# Designing a minibinder against PaaI

This site on the bacterial aromatic compound degradation protein PaaI mixes hydrophobic side chains with charged groups and exposed loop backbone. A binder has to cover the greasy parts without stranding polar groups that water would otherwise satisfy.

Target sequence: MTDKDLTAFIHERMPLCATLGMRAIKLAADEVVFTLDWAPGLCTSGGMIHGGTVMALADAAGGAAAFANLPEGASGTSTIESKTNFLGAVREGTVSARAKPLHVGGSTIVIETELRNDAGKLIAKVTQTQTVLRPRT

Starting minibinder, 91 residues: SRDEDAAEELDFAVWRAEVQLIAGEKRKFKSGLREARRVLRRMAREYGWDEEGDEEPPLRGSPRRRQLQRLFHKLKQLFRELERAIARLNQ

In silico complex, binder last:
Amino acid sequence: MTDKDLTAFIHERMPLCATLGMRAIKLAADEVVFTLDWAPGLCTSGGMIHGGTVMALADAAGGAAAFANLPEGASGTSTIESKTNFLGAVREGTVSARAKPLHVGGSTIVIETELRNDAGKLIAKVTQTQTVLRPRT
Amino acid sequence: SRDEDAAEELDFAVWRAEVQLIAGEKRKFKSGLREARRVLRRMAREYGWDEEGDEEPPLRGSPRRRQLQRLFHKLKQLFRELERAIARLNQ
């Protein structure tokens, strides 16, 4: 599956990804990689990518990572908590979000996402906890 | 509403199966796809259309009915992908 095919897929399933211009580079059980380019509409008044944009990118990558890791019998996820540490500014170029499962259990999945600029500098780190939803029997 | 809950349940089941196919999680994909079909069959019986889930849902002008029709077509596609994968393993 090409990067364009992956990007079209995440845009269809998560319309916010299309609105913000995210691209999908990798979608695997052990790692999900989404990117987005700096654009003036995504910024603070100071020309840096807005913290909310960073959080949205991490949330999308982490959500996909959680779905890839859902145990048998699960019907979905619900986000319980997402914590972001903002470590650097982005004034140009591309931000990559690399989401990996930190814990995969029957009831909870914890995803850790590192966000980096084009130089490879860590600009944010996100930990999110998702509950595993199951059908009623 | 019941229509909203059922459509959401089916959509999540299809979404999970799609992600797991893309991620190469073949066992989870197969299990998830069968769960999605079970949900569709239950809905079909509840609403009085195709009890086996093989026929298109009728259009009734409801946005939920159109969503279900889209999901039905997606499921048929995913089942074809599953059958192709099984055929490759048997070669």

All structures and effects here are computed, not measured, with each effect coming from a comparison of predicted interfaces. Every design is built on and compared with the current lead, initially the starting sequence. Substitutions are always in the binder.

## Design 1: E18D/L71Y

Glu18 packs against target Phe9 and forms a salt bridge with target Arg13, which binder Leu71 only grazes. Predicted binding is unchanged, and the lead stays. Asp18 keeps the Phe9 contact and pairs with target Lys4 instead, perhaps an even trade. Tyr71 makes no steady contact.

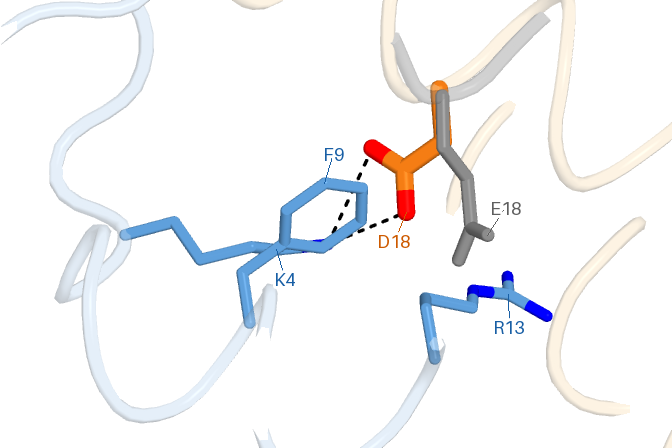
E18D near target Lys4, Phe9 and Arg13, with the old side chain gray, the new one orange and target residues blue. Only one of the repeated predictions is pictured each time, with dashes for its possible hydrogen bonds; the description keeps to bonds found in a majority of the models.

## Design 2: F12N/R16E

Phe12 rests on target Phe67 and Ser75, while Arg16 lies against target Leu70 and hydrogen-bonds to the Ala74 backbone. The design ranks far lower and is dropped. It cannot be docked with confidence. Lost hydrophobic packing or a new negative charge near target Glu72 could be responsible.

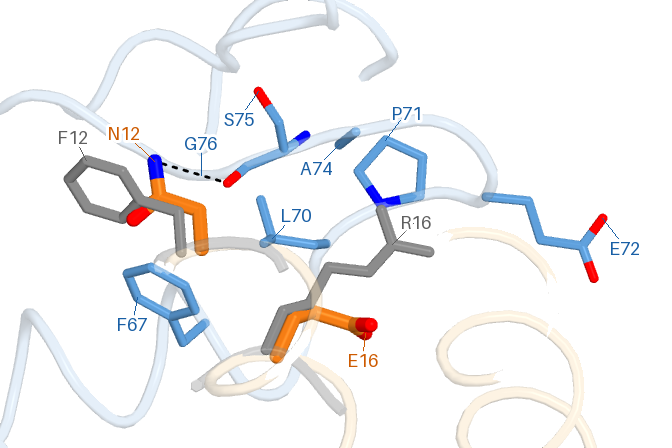
F12N/R16E with target Phe67, Leu70, Glu72 and Ala74.

## Design 3: F12L

Here only Phe12, the partner of target Phe67 and Ser75, changes. The substitution is predicted to be harmless but is not kept. Leucine retains the Phe67 contact, and binder Arg16 picks up target Ala74 and Ser75, possibly offsetting hydrogen bonds lost elsewhere.

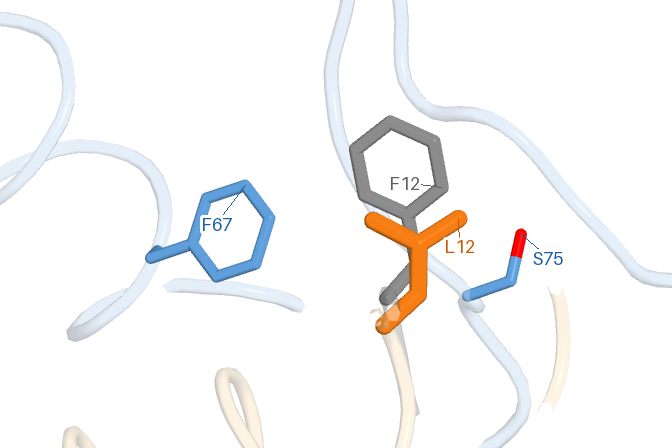
F12L beside target Phe67 and Ser75.

## Design 4: A7L

Ala7, in the binder's first helix, has no steady target contact. This design ranks higher and becomes the current lead. Leu7 makes no lasting contact either, so the interface does not explain the gain.

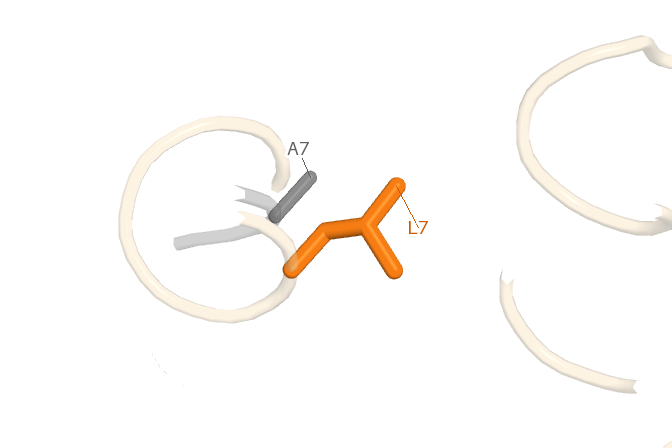
A7L, with no target residue close enough to draw.

## Design 5: F12G/E25K

In the current lead, Phe12 covers target Phe67, Leu70, Ala74, Ser75 and Gly76, and the loop residue Glu25 touches target Ala29. Predicted binding is sharply reduced, so the pair is discarded. No reliable pose emerges. Glycine removes the ring and tends to loosen helices, a plausible cause, though the charge reversal may contribute.

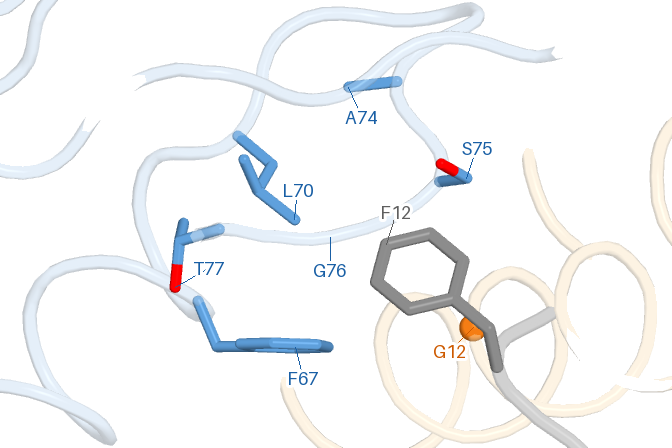
F12G with target Phe67, Leu70 and Ala74 through Thr77.

## Design 6: R16Y/A23I

Arg16 contacts target Leu70 and the Ala74 backbone, and Ala23 touches target Ala28. Predicted binding is greatly improved, and this design takes the lead.

Tyr16 packs on target Phe67 and Leu70 and hydrogen-bonds to the backbone of Leu70 and Glu72. Ile23 spreads across target Leu27, Ala28, Ala29 and Ala68. Binder Gln20 loses backbone hydrogen bonds, and Glu25 loses its contact. Tyrosine seems suited to a greasy patch edged with polar backbone, and isoleucine to a patch that alanine underfills, but their contributions cannot be separated.

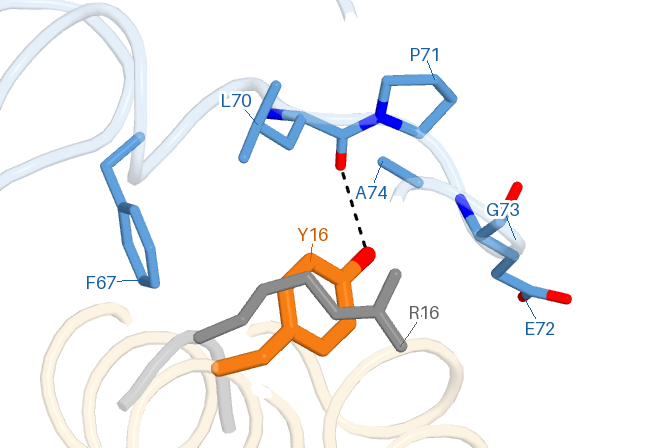
R16Y against target Phe67 and the Leu70 to Ala74 loop.

## Design 7: E18Q/Y47F/H73F

Glu18 contacts target Phe9 and Arg13, whereas Tyr47 and His73, in the second and third helices, have no steady target partners. The combination ranks higher and is the new lead. Gln18 keeps Phe9 and replaces the Arg13 salt bridge with a hydrogen bond, and binder Tyr16 gains a bond to the target's Pro71 backbone. Neither new phenylalanine engages the target. They might stabilize the binder's fold, but no single substitution can be credited.

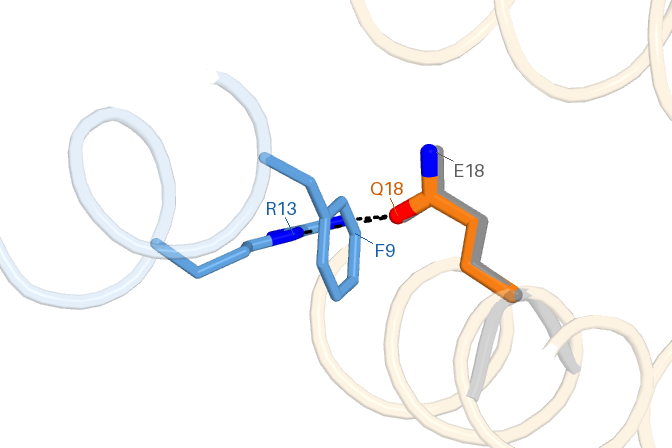
E18Q beside target Phe9 and Arg13.

## Design 8: D11N

Asp11 forms a salt bridge with target Arg13. Its replacement ranks about level with the current lead, which stands. Asn11 hydrogen-bonds to the same arginine, suggesting that a neutral polar partner suffices.

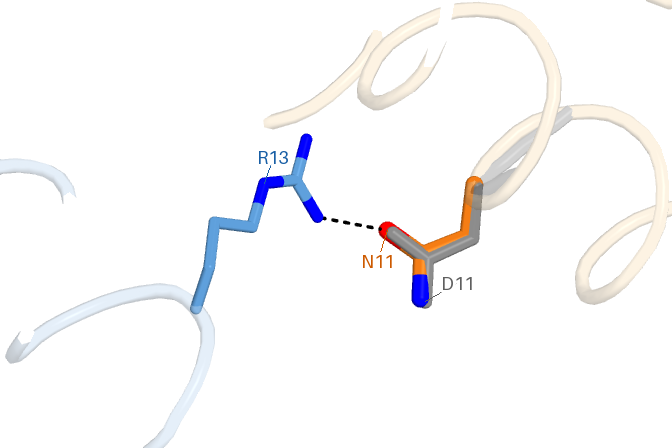
D11N facing target Arg13.

## Design 9: V14F

Val14 only brushes target Arg13. Phenylalanine here is predicted to be harmful and is not retained. The ring finds no steady partner, and the salt bridge between binder Lys74 and target Glu12 disappears. The added bulk may disturb this edge of the interface.

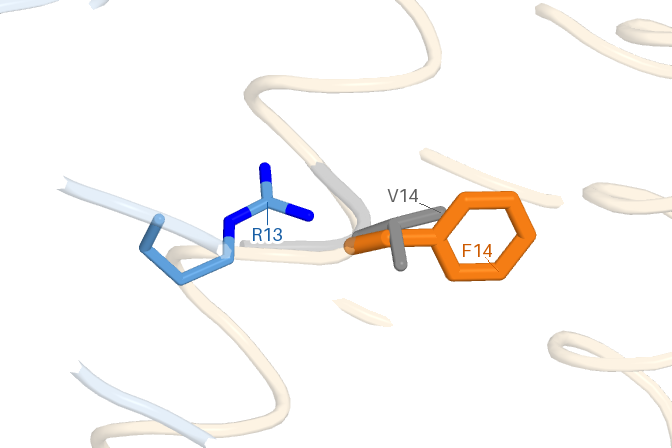
V14F near target Arg13.

## Design 10: E56L/R60S/L68I

Glu56 and Arg60 lie in a binder loop and Leu68 in the third helix, all without steady target contacts. The design ranks lower and is set aside. The replacements also make no such contacts, leaving the decline unexplained.

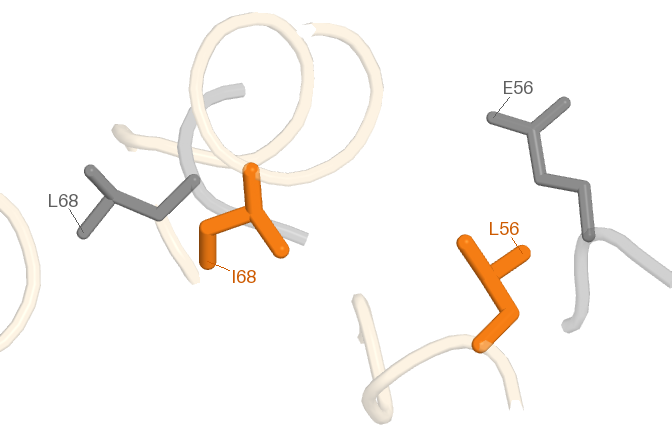
E56L/L68I, with the old binder laid onto the new pose and no target residue near enough to draw.

## Design 11: F12L/R27K/S31R

Phe12 covers the target patch from Phe67 to Gly76. In the second helix, Arg27 forms a salt bridge with target Glu72, and Ser31 packs against that glutamate. Predicted binding is much reduced, and the lead is unchanged.

Leu12 just grazes Ser75, and Arg31 takes over the salt bridge from position 27. Binder Tyr16 and Gln20 lose hydrogen bonds to the target backbone. Since F12L alone is tolerated in the starting design, either the accompanying substitutions matter or the current interface depends more on the ring.

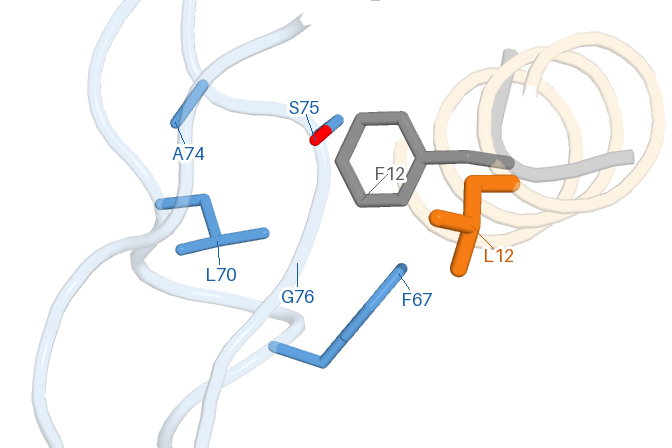
F12L with target Phe67, Leu70, Ala74, Ser75 and Gly76.

## Design 12: W15A/K28R/N90D

Trp15 lies on target Arg13 and Phe67, Lys28 hydrogen-bonds to the target's Leu70 backbone, and Asn90 has no steady partner. Together the substitutions are predicted to be harmless, and none is carried forward. Ala15 still touches both of tryptophan's partners, Arg28 skims the target from Ala68 to Glu72, and Asp90 stays unengaged. Binder Tyr16 regains packing on Phe67, which may compensate for the missing indole.

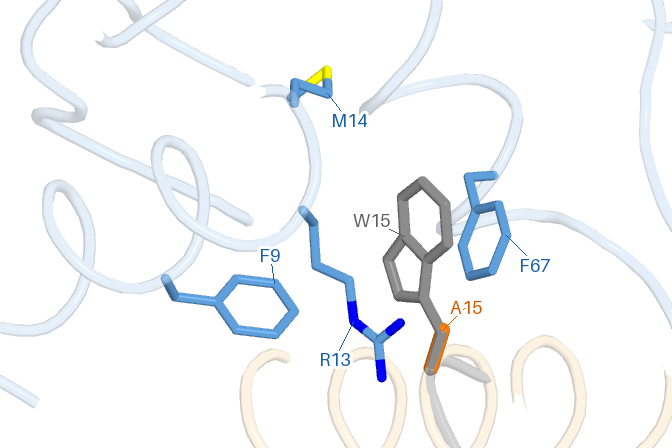
W15A with target Phe9, Arg13, Met14 and Phe67.

## Design 13: F12H/I22V/S31G

Phe12 sits on the target's Phe67 patch, Ile22 on target Met1, Phe9 and Leu27, and Ser31 on target Glu72. This design ranks much lower and is rejected. Val22 keeps its partners, but His12 holds only Ser75, Gly31 loses contact, and binder Arg27 loses its salt bridge. Histidine may be too polar for the patch, and glycine may weaken the second helix.

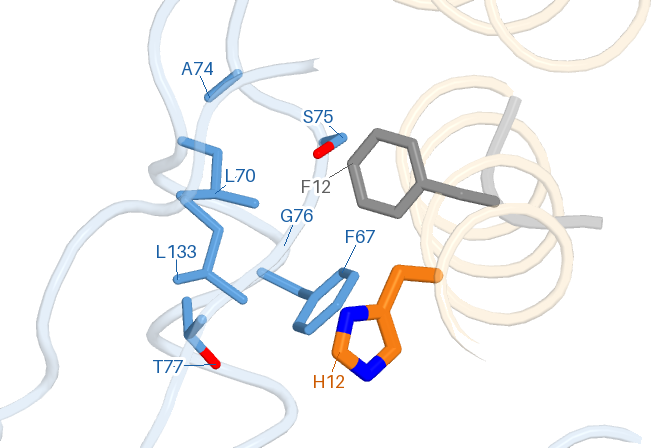
F12H with target Phe67, Leu70, Ala74, Ser75 and Gly76.

## Design 14: W15Y/Q18T/S31A

Trp15 touches target Arg13 and Phe67, Gln18 target Phe9 and Arg13, and Ser31 target Glu72. With predicted binding unchanged, the lead stays in place. Tyr15 keeps tryptophan's partners and adds Phe9, Thr18 retains Phe9 without the hydrogen bond, and Ala31 still meets Glu72. Preserved packing appears to be enough here.

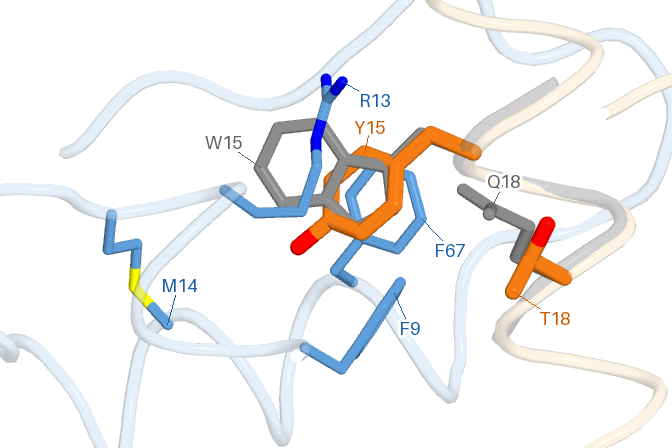
W15Y/Q18T with target Phe9, Arg13, Met14 and Phe67.

## Design 15: D11T/V19N

Asp11 pairs with target Arg13, and Val19 nestles among target Phe9, Phe67 and Ala68. The substitutions are predicted to be harmful and are dropped. Thr11 loses the arginine, Asn19 keeps only Phe67, and binder Trp15, Tyr16 and Gln20 each lose a contact. A polar amide probably suits this hydrophobic spot poorly, though the lost Arg13 interaction may also count.

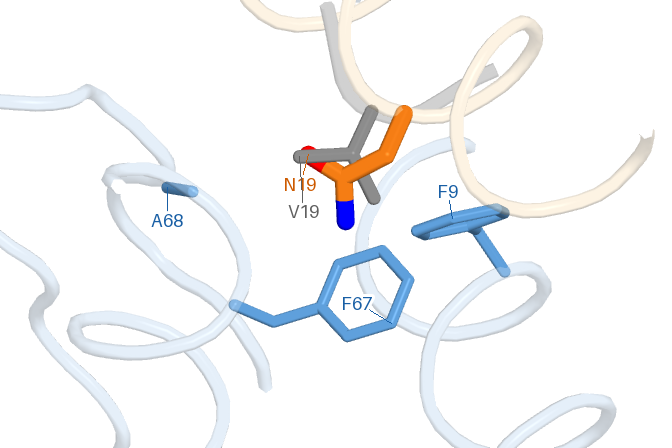
V19N among target Phe9, Phe67 and Ala68.

## Design 16: F12T/Q18H/I23P

Phe12 covers the target's Phe67 patch, Gln18 contacts target Phe9 and Arg13, and Ile23 spans target Leu27 to Ala29 and Ala68. The design ranks far below the current lead and is not kept. Its placement on the target is uncertain. Threonine offers little hydrophobic surface and proline disrupts helices, so both ends of the binding helix may suffer.

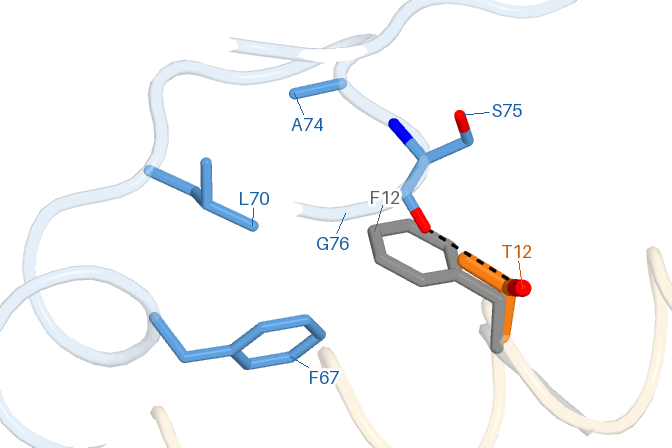
F12T with target Phe67, Leu70, Ala74, Ser75 and Gly76.

## The resulting binder

Design 7 is the best overall, carrying A7L/R16Y/E18Q/A23I/Y47F/H73F. It ranks far higher than the start and has a confidently predicted interface.

Final sequence: SRDEDALEELDFAVWYAQVQLIIGEKRKFKSGLREARRVLRRMAREFGWDEEGDEEPPLRGSPRRRQLQRLFFKLKQLFRELERAIARLNQ

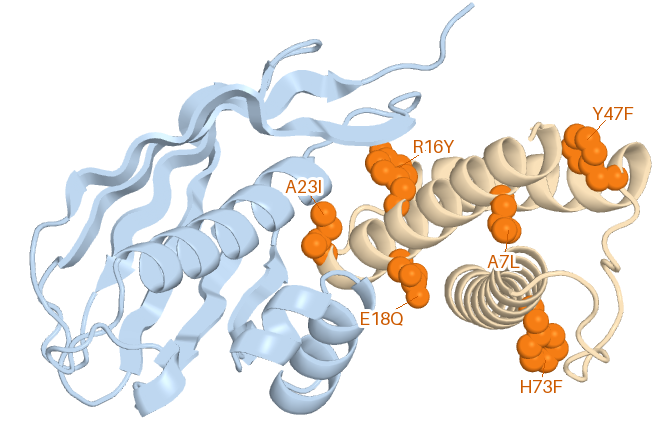
The final complex, with the target pale blue, the binder pale orange and side chains that differ from the start as orange spheres.

## What this target wants from a binder

The predictions favor a helix with a continuous hydrophobic face. Binder Phe12 covers target Phe67 and the nearby loop, Val19 and Ile22 meet target Phe9, and Ile23 fills the patch around target Leu27 and Ala68. Tyrosine at binder position 16, favored together with Ile23, combines packing with hydrogen bonds to the target's loop backbone.

The rim appears more forgiving. Target Arg13 accepts aspartate or asparagine at binder position 11. In the combinations tried, position 15 tolerates alanine or tyrosine, position 18 several polar residues, and position 31 alanine. The modelled salt bridges from binder Arg27 to target Glu72 and binder Lys74 to target Glu12 seem worth keeping, though neither is tested alone.

The predictions argue against phenylalanine at binder position 14. On the less direct evidence of combined substitutions, they also disfavor small or polar residues at 12, asparagine at 19, and glycine or proline in the contacting helices.